The target is a metal ABC transporter ATP-binding protein from Actinomycetaceae.

Target sequence: MKDALTTSNLTASYRDKVAVSGASIRCPIGEVMAIVGPNGAGKSTLIKAALGLVPNRSGQSLFFGESLDALRKRVGYMSQAAEVDWDFPATVYDVVLMGTYGRRGWFKHPNKQDNKDALAALHTVGISDLSRRQISELSGGQKQRTFVARIIAQNPDLFLMDEPFAGVDVASEQIIREVLGKLREQGKTIIIVHHDLGTVKDFCTWATVMSDGKICSNGPIDSAFTPDIISDAYGISMMNGGE

Starting minibinder sequence: DKKKLKFLLKMLIGGYAEFYLEEIAEFVKEFMKEEGASDKAIELLEEYIRKVRSGEASLSELSKIARKIFEEVQ

Co-folded model of the target and the binder:
């Protein structure tokens, strides 16, 4: 088996409105895949449907050739920062430690390894000195690094991230990019929903381009993320050299 | 163990483990029943579970319900 994620004819609806229709994609193990497309194209819904977070769905999603239920611990998911309640008092350390709980069962207290993994993850994203701070006190970039650390602490084989660079400063973006690069060097697979087309080729190796709930392309970046494909998905005026 | 319950409720409030929210909430419900939590706390948690399952509730909406549960169990 060579894929971290495949979907076959995946269709998902909210309140009878079809948000994703007939989506068949693959992401090979070890790639960094961008999911791009105009607003309303179904990007976040595609990931949520693949993860079983959209109840009105059909089709199939396989993770490492198996159902999600068999491999849930090997898949990490980060929702958009805009969807999260940042005002609730939880420390940075608490949030990162939450990443370890699904591996051992919900009744067990953190063991030495769980605490070590949480601390190592904080170090990896450069926020160890903020570990006791309330998450609400952090900048947008620091909040995002905390969420990346939480997934690192889980230690999955596939990282699914919805707009991980949204609302972050340049320094945090650079740190997160470096972390993603290291994860790929370790053999991890990364899928991001991403809106900034100008940076996709800088660090992504695969692409899925969506429009109107449908897959326009899925494949290696050089073949799936071409000017013609982007122009068709976003409209000619949006892609005419940024003019 | 109230410390464990409160930590799990924090997960439900923050939505930080969105992938697991239904599983955590179902577990918390059974735990709360065994510890004799109020009918109101259990009803709120059942509402939380229904909204997670619907897939149409925002994390903010879920957080509001979970905060009420947290206050109810102290």
């Amino acid at each position: 088996m060579k894929d971290a994620l495949t979907t076959s004819n995946l269709t998902a609806s909210y309140r009878d409105k079809v948000a994703v229709s007939g989506a068949s994609i693959r992401c090979p193990i070890g790639e960094v895949m961008a999911i791009v497309g105009p607003n309303g194209a179904g990007k976040s819904t595609l990931i949520k449907a693949a993860l079983g977070l959209v109840p009105n769905r059909s089709g199939q999603s396989l993770f490492f050739g198996e159902s999600l239920d068999a491999l849930r611990k090997r898949v990490g998911y980060m929702s958009q920062a805009a969807e999260v309640d940042w005002d609730f008092p939880a420390t940075v350390y608490d949030v990162v430690l939450m990443g370890t709980y699904g591996r051992r069962g919900w009744f067990k207290h953190p063991n030495k390894q769980d605490n070590k993994d949480a601390l190592a993850a904080l170090h990896t994203v450069g926020i160890s000195d903020l570990s006791r701070r309330q998450i609400s006190e952090l900048s947008g970039g620091q909040k995002q690094r905390t969420f990346v650390a939480r997934i690192i602490a889980q230690n999955p084989d596939l990282f699914l991230m919805d707009e991980p660079f949204a609302g972050v400063d340049v320094a945090s973006e650079q740190i997160i990019r470096e972390v993603l690069g290291k994860l790929r060097e370790q053999g991890k697979t990364i899928i991001i929903v991403h809106h900034d087309l100008g940076t996709v080729k800088d660090f992504c190796t695969w692409a899925t381009v969506m429009s109107d709930g449908k897959i326009c392309s899925n494949g290696p970046i050089d073949s799936a993320f071409t000017p013609d494909i982007i122009s068709d998905a976003y409209g000619i005026s949006m892609m005419n050299g940024g003019e | 163990d109230k410390k464990k319950l409160k930590f799990l409720l924090k997960m439900l409030i923050g939505g930080y483990a969105e992938f697991y929210l239904e599983e955590i909430a179902e577990f918390v419900k059974e735990f709360m029943k065994e510890e004799g939590a109020s009918d109101k706390a259990i009803e709120l948690l059942e509402e939380y579970i229904r909204k997670v399952r619907s897939g149409e509730a925002s994390l903010s909406e879920l957080s509001k319900i979970a905060r009420k549960i947290f206050e109810e169990v102290q």

All structures and binding outcomes described here are computed predictions, and none has been tested experimentally.

Round 1 introduces K4L/A17Q/Y20L/S60K, which is predicted to boost binding greatly. Binder Leu4 trades lysine's hydrogen bonds to the target backbone for packing against target Tyr101, Phe107 and His109, rings that suit a nonpolar neighbour. Binder Gln17 and Lys60 reach the backbone of target Tyr77 and Ala82, respectively, while Leu20 keeps target Arg72 but leaves Trp106. The contributions cannot be separated, and all four replacements enter the working design.

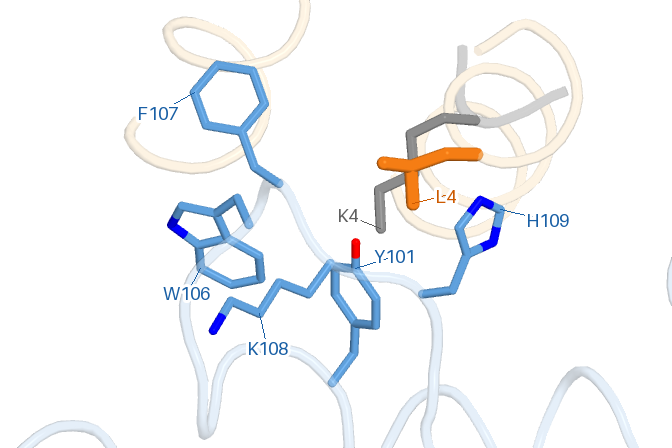
K4L, with the old side chain in gray, the new one in orange, and target Tyr101, Phe107, His109 and their neighbours in blue. The close-ups each come from a single predicted structure, whose polar contacts are dashed; a bond that most other predictions lack is treated as absent in the text.

In round 2, I13Y/R67N is predicted to be deleterious relative to the working design. Binder Tyr13 meets target Phe88 and Pro89 just as isoleucine does. The likelier cost is binder Asn67, too short and uncharged to keep arginine's salt bridge with target Asp85. Neither replacement is kept.

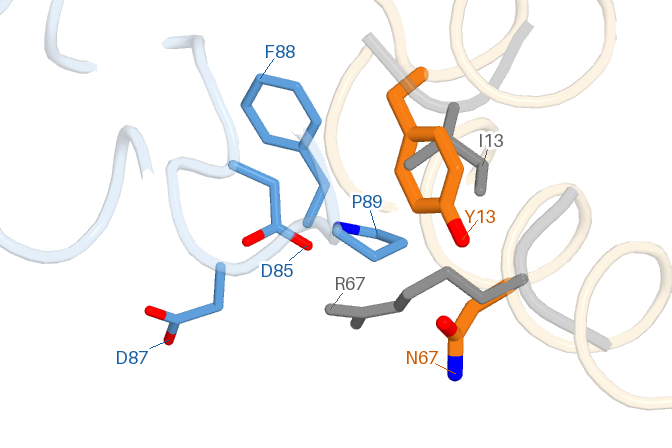
I13Y/R67N beside target Asp85, Asp87, Phe88 and Pro89.

Round 3 tests G14K/G55K, which is predicted to be neutral. Where the glycines make little contact, binder Lys14 hydrogen-bonds to the backbone of target Asp85 and Phe88, and binder Lys55 lies along target Gly52 to Pro55. Losses elsewhere, including binder Tyr16's bond to target Gln154, may offset these gains. The working design is unchanged.

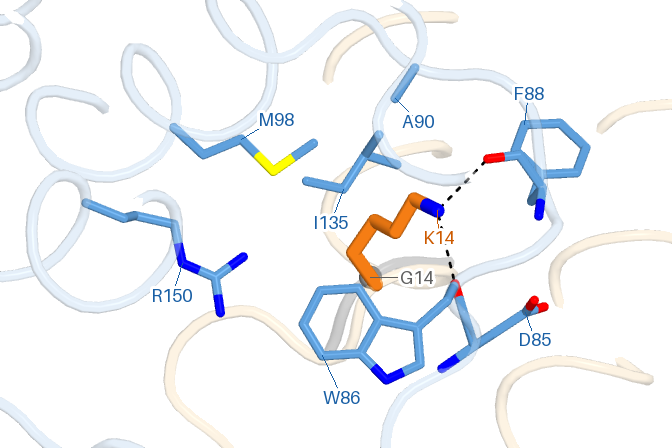
G14K among target Asp85, Phe88 and Met98.

The round 4 variant, L4K/Y16T/E18R/F27V, is a poorer predicted binder and is dropped. Binder Lys4 and Val27 preserve their predecessors' packing, but Arg18 leaves target Tyr77. Binder Thr16 lacks tyrosine's reach, losing the hydrogen bond to target Gln154 and most contact with Arg150, a plausible source of the decline.

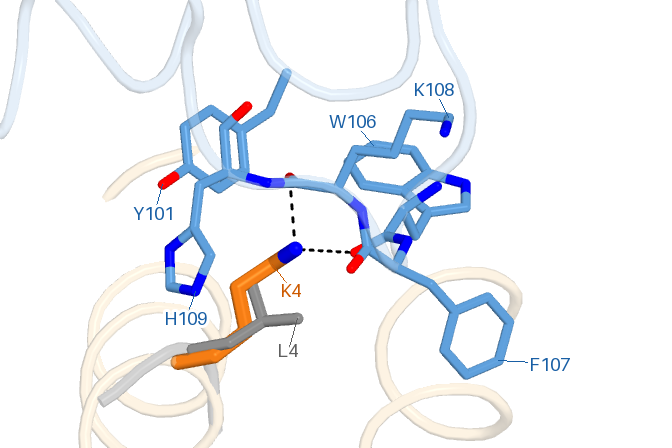
L4K near target Tyr101 and Trp106 to His109.

In round 5, E23A/I24P/E56V/L59F is predicted to diminish binding sharply and is discarded. Binder Ala23 cannot supply glutamate's salt bridge to target Arg72 or its hydrogen bond to Trp106. Binder Pro24 still contacts that tryptophan, but proline lacks a backbone amide hydrogen and may destabilize helix 2. Binder Phe59 adds contact with target Val84, evidently without compensating.

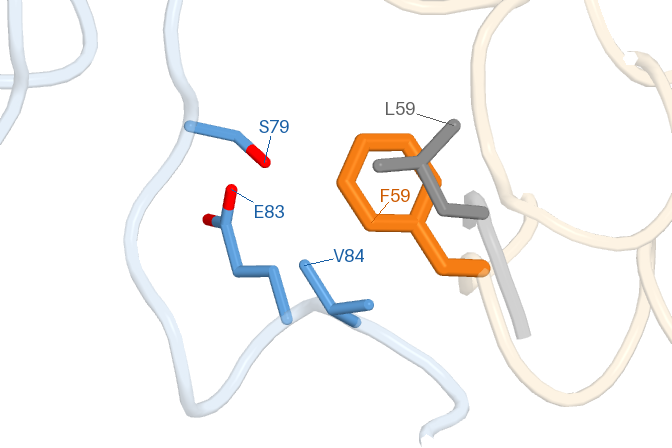
L59F beside target Ser79, Glu83 and Val84.

Round 6 brings Y16V/F19R/E34V/K60A, expected to be a much weaker binder. Binder Phe19 normally nestles among target Leu51, Leu68, Arg72, Val75 and Tyr77. Arginine finds backbone hydrogen bonds there, but its charge probably suits this largely nonpolar pocket poorly. Binder Ala60 also forfeits lysine's bond to target Ala82. The set is rejected.

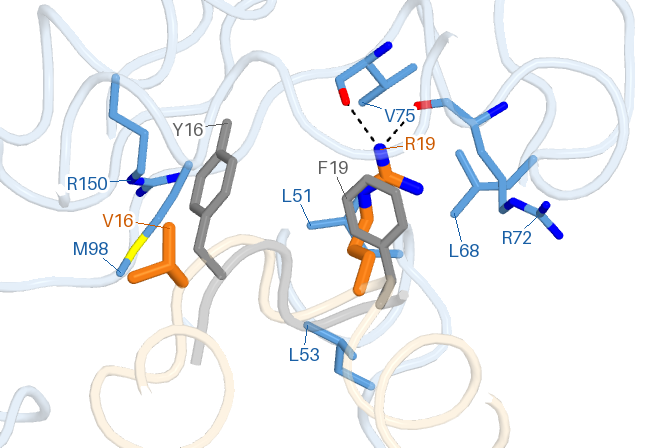
Y16V/F19R with target Leu51, Leu68, Arg72, Val75, Met98 and Arg150.

E18S/E23K, in round 7, is predicted to be strongly deleterious and is not retained. Binder Ser18 maintains packing with target Leu53 and Tyr77, which points to the charge reversal as the main cause. Binder Lys23 loses the hydrogen bond to target Trp106 and puts a positive charge beside target Arg72, formerly a salt-bridge partner.

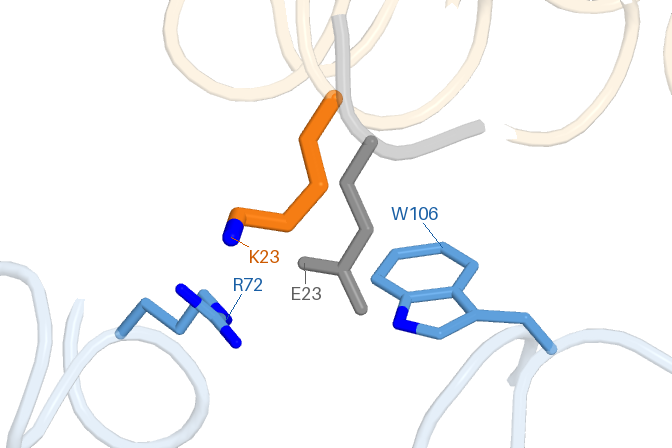
E23K next to target Arg72 and Trp106.

Round 8 combines K3E/F27A/G55K/F70Y and is predicted to be beneficial. Binder Lys55, in a loop, again lines target Gly52 to Pro55 and bonds to the Gly52 backbone. Binder Tyr70 gains firmer contact with target Pro89, while the small Ala27 still meets target Trp106 and Phe107. Added peripheral contact may explain the gain, although no replacement is isolated. All four join the working design.

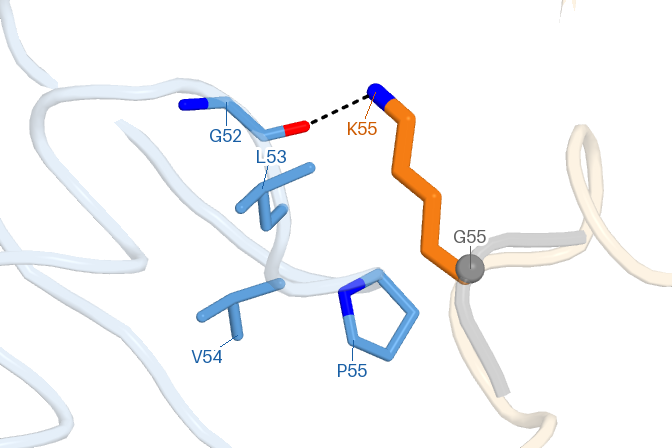
G55K alongside target Gly52, Leu53, Val54 and Pro55.

With Q17I/E18V/K55L/Y70M, round 9 yields a poorer predicted binder, which is set aside. Nonpolar side chains cannot reproduce the hydrogen bonds from binder Gln17 to target Gln154 or from binder Lys55 to target Gly52. Binder Met70 leaves target Pro89, and binder Glu23 loses its salt bridge, so the cost may be shared.

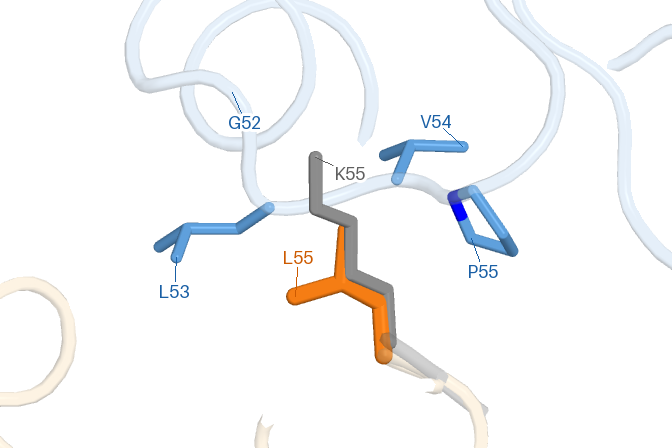
K55L with the target loop from Gly52 to Pro55.

Round 10 applies I13T/L20Y/E56D/L59F, which is predicted to diminish binding. Binder Thr13 loses target Pro89, and binder Phe59 only grazes target Glu83. Yet binder Tyr20 gains target Trp106 and a bond to the Lys73 backbone, and binder Asp56 pairs with target Arg15. The contacts do not clearly explain the result, and the working design stands.

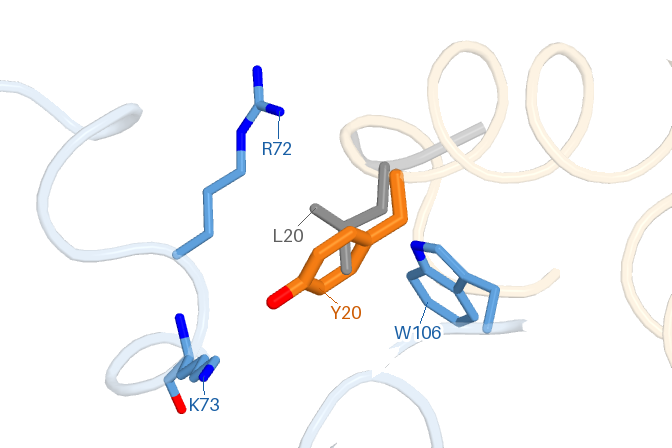
L20Y near target Arg72, Lys73 and Trp106.

In round 11, F7I/L59K is expected to give a weaker binder and is not adopted. The ring of binder Phe7, on helix 1, spans target Asp94, Leu97, Met98 and Tyr101, whereas isoleucine reaches only Tyr101. That lost coverage probably outweighs the new hydrogen bond from binder Lys59 to target Ser79.

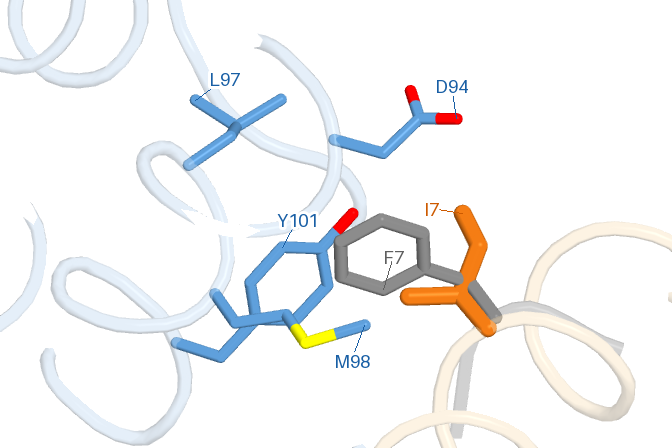
F7I with target Asp94, Leu97, Met98 and Tyr101.

Round 12 makes L4N/L8F/E30F/L59M, a far poorer predicted binder that is also dropped. The binder's polar Asn4 keeps target His109 but gives up leucine's packing with Tyr101, Phe107 and Lys108. This may drive the decline, although binder Phe8 gains target Phe107. Binder Phe30 finds no stable partner, and Met59 scarcely reaches target Glu83.

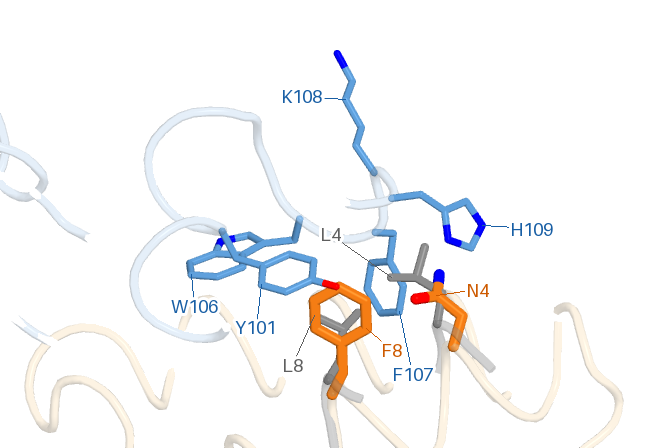
L4N/L8F beside target Tyr101, Trp106, Phe107 and His109.

In round 13, E3K/I24S/S63T/R67T is predicted to be highly deleterious and is rejected. Binder Ser63 and Arg67, on helix 4, hold target Asp85 through a hydrogen bond and a salt bridge, and the threonines preserve neither. Binder Ser24 still touches target Trp106 but offers less nonpolar surface than isoleucine, possibly adding to the loss.

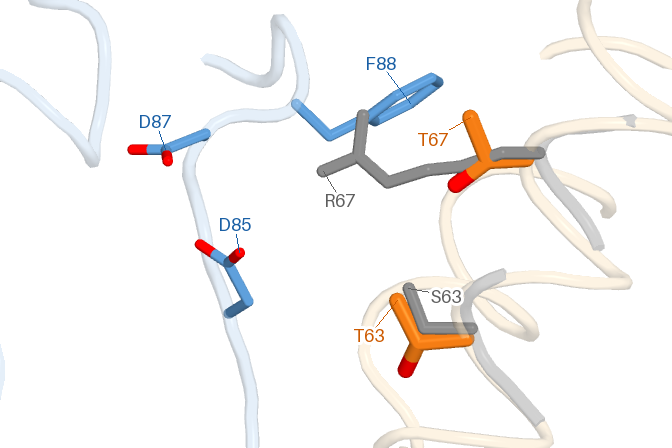
S63T/R67T near target Asp85, Asp87 and Phe88.

Round 14 pairs G14K/F31M and is predicted to boost binding, so both enter the working design. Unlike glycine, binder Lys14 can rest its hydrocarbon stem against target Phe88 and Met98 while bonding to the Asp85 and Phe88 backbone. Binder Met31 keeps phenylalanine's contact with target Phe107. Since G14K also belongs to the neutral pair of round 3, the gain may depend on Met31 or the intervening replacements.

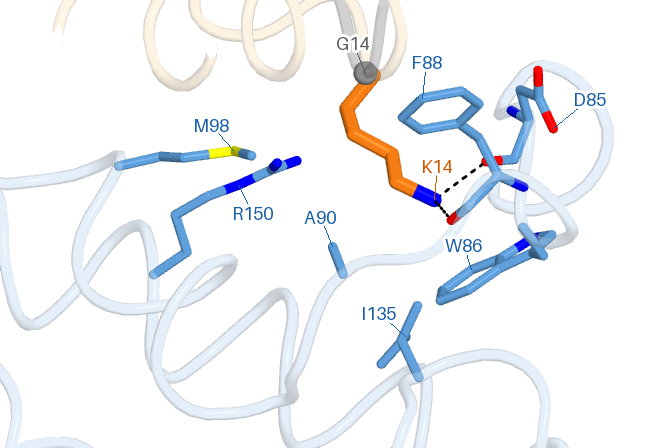
G14K with target Asp85, Trp86, Phe88, Met98 and Arg150.

Round 15 tests D1E/E3K/M11I/K60Q, which is predicted to be deleterious and is not kept. Binder Glu1 loses aspartate's hydrogen bond to target His109. Binder Gln60 bonds to the backbone of target Val84 instead of Ala82 and lacks lysine's packing and positive charge beside Glu83. Either change could matter, while binder Ile11 retains methionine's partners.

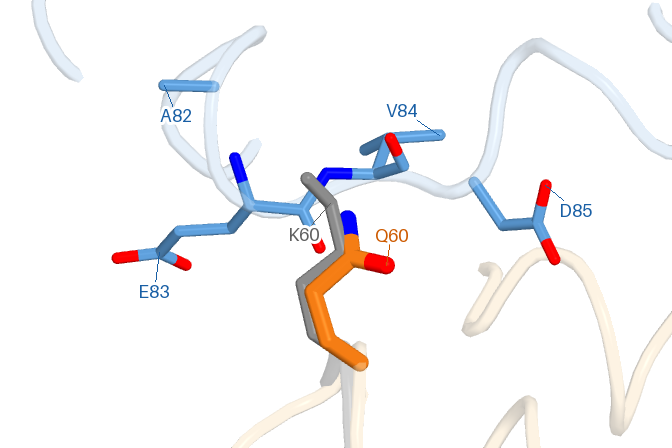
K60Q beside target Ala82, Glu83, Val84 and Asp85.

The best design overall is that of round 14, carrying K3E/K4L/G14K/A17Q/Y20L/F27A/F31M/G55K/S60K/F70Y. Its interface is modelled with confidence, and it is expected to be a much stronger binder than the starting design.

Final sequence: DKELLKFLLKMLIKGYQEFLLEEIAEAVKEMMKEEGASDKAIELLEEYIRKVRSKEASLKELSKIARKIYEEVQ

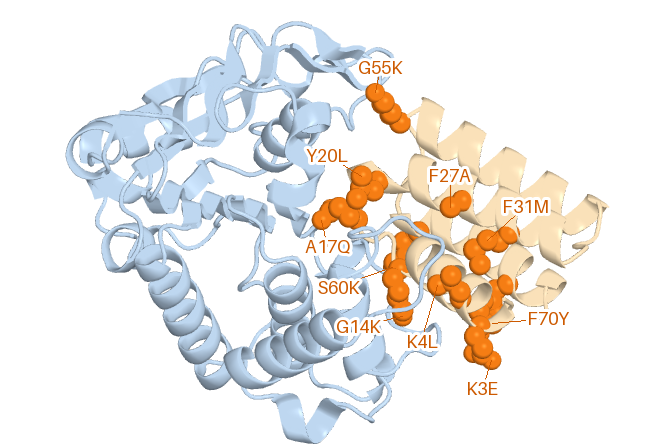
The final complex, with the target in pale blue, the binder in pale orange and side chains that differ from the start as orange spheres.

The predictions favor a binder that covers this target's nonpolar patches and complements the charges beside them, though each positional preference is inferred from grouped replacements. Packing is carried by a leucine at binder position 4 against target Phe107, a ring at 7 across target Met98 and Tyr101, and another at 19 in the pocket around target Leu51 and Val75. Binder Ile24 covers target Trp106, and binder Tyr16 combines packing against target Arg150 with a bond to Gln154.

The favored polar anchors are an acid at binder position 23 for target Arg72 and Trp106, and binder Ser63 and Arg67 for target Asp85. Long hydrogen-bond donors on the binder, glutamine at 17 and lysine at 14, 55 and 60, reach the target backbone. In the binder, the predictions disfavor positive charge at 19 or 23, smaller side chains at 7, 16 or 67, asparagine at 4, and proline or serine at 24. New contacts generally do not make up for losing these anchors.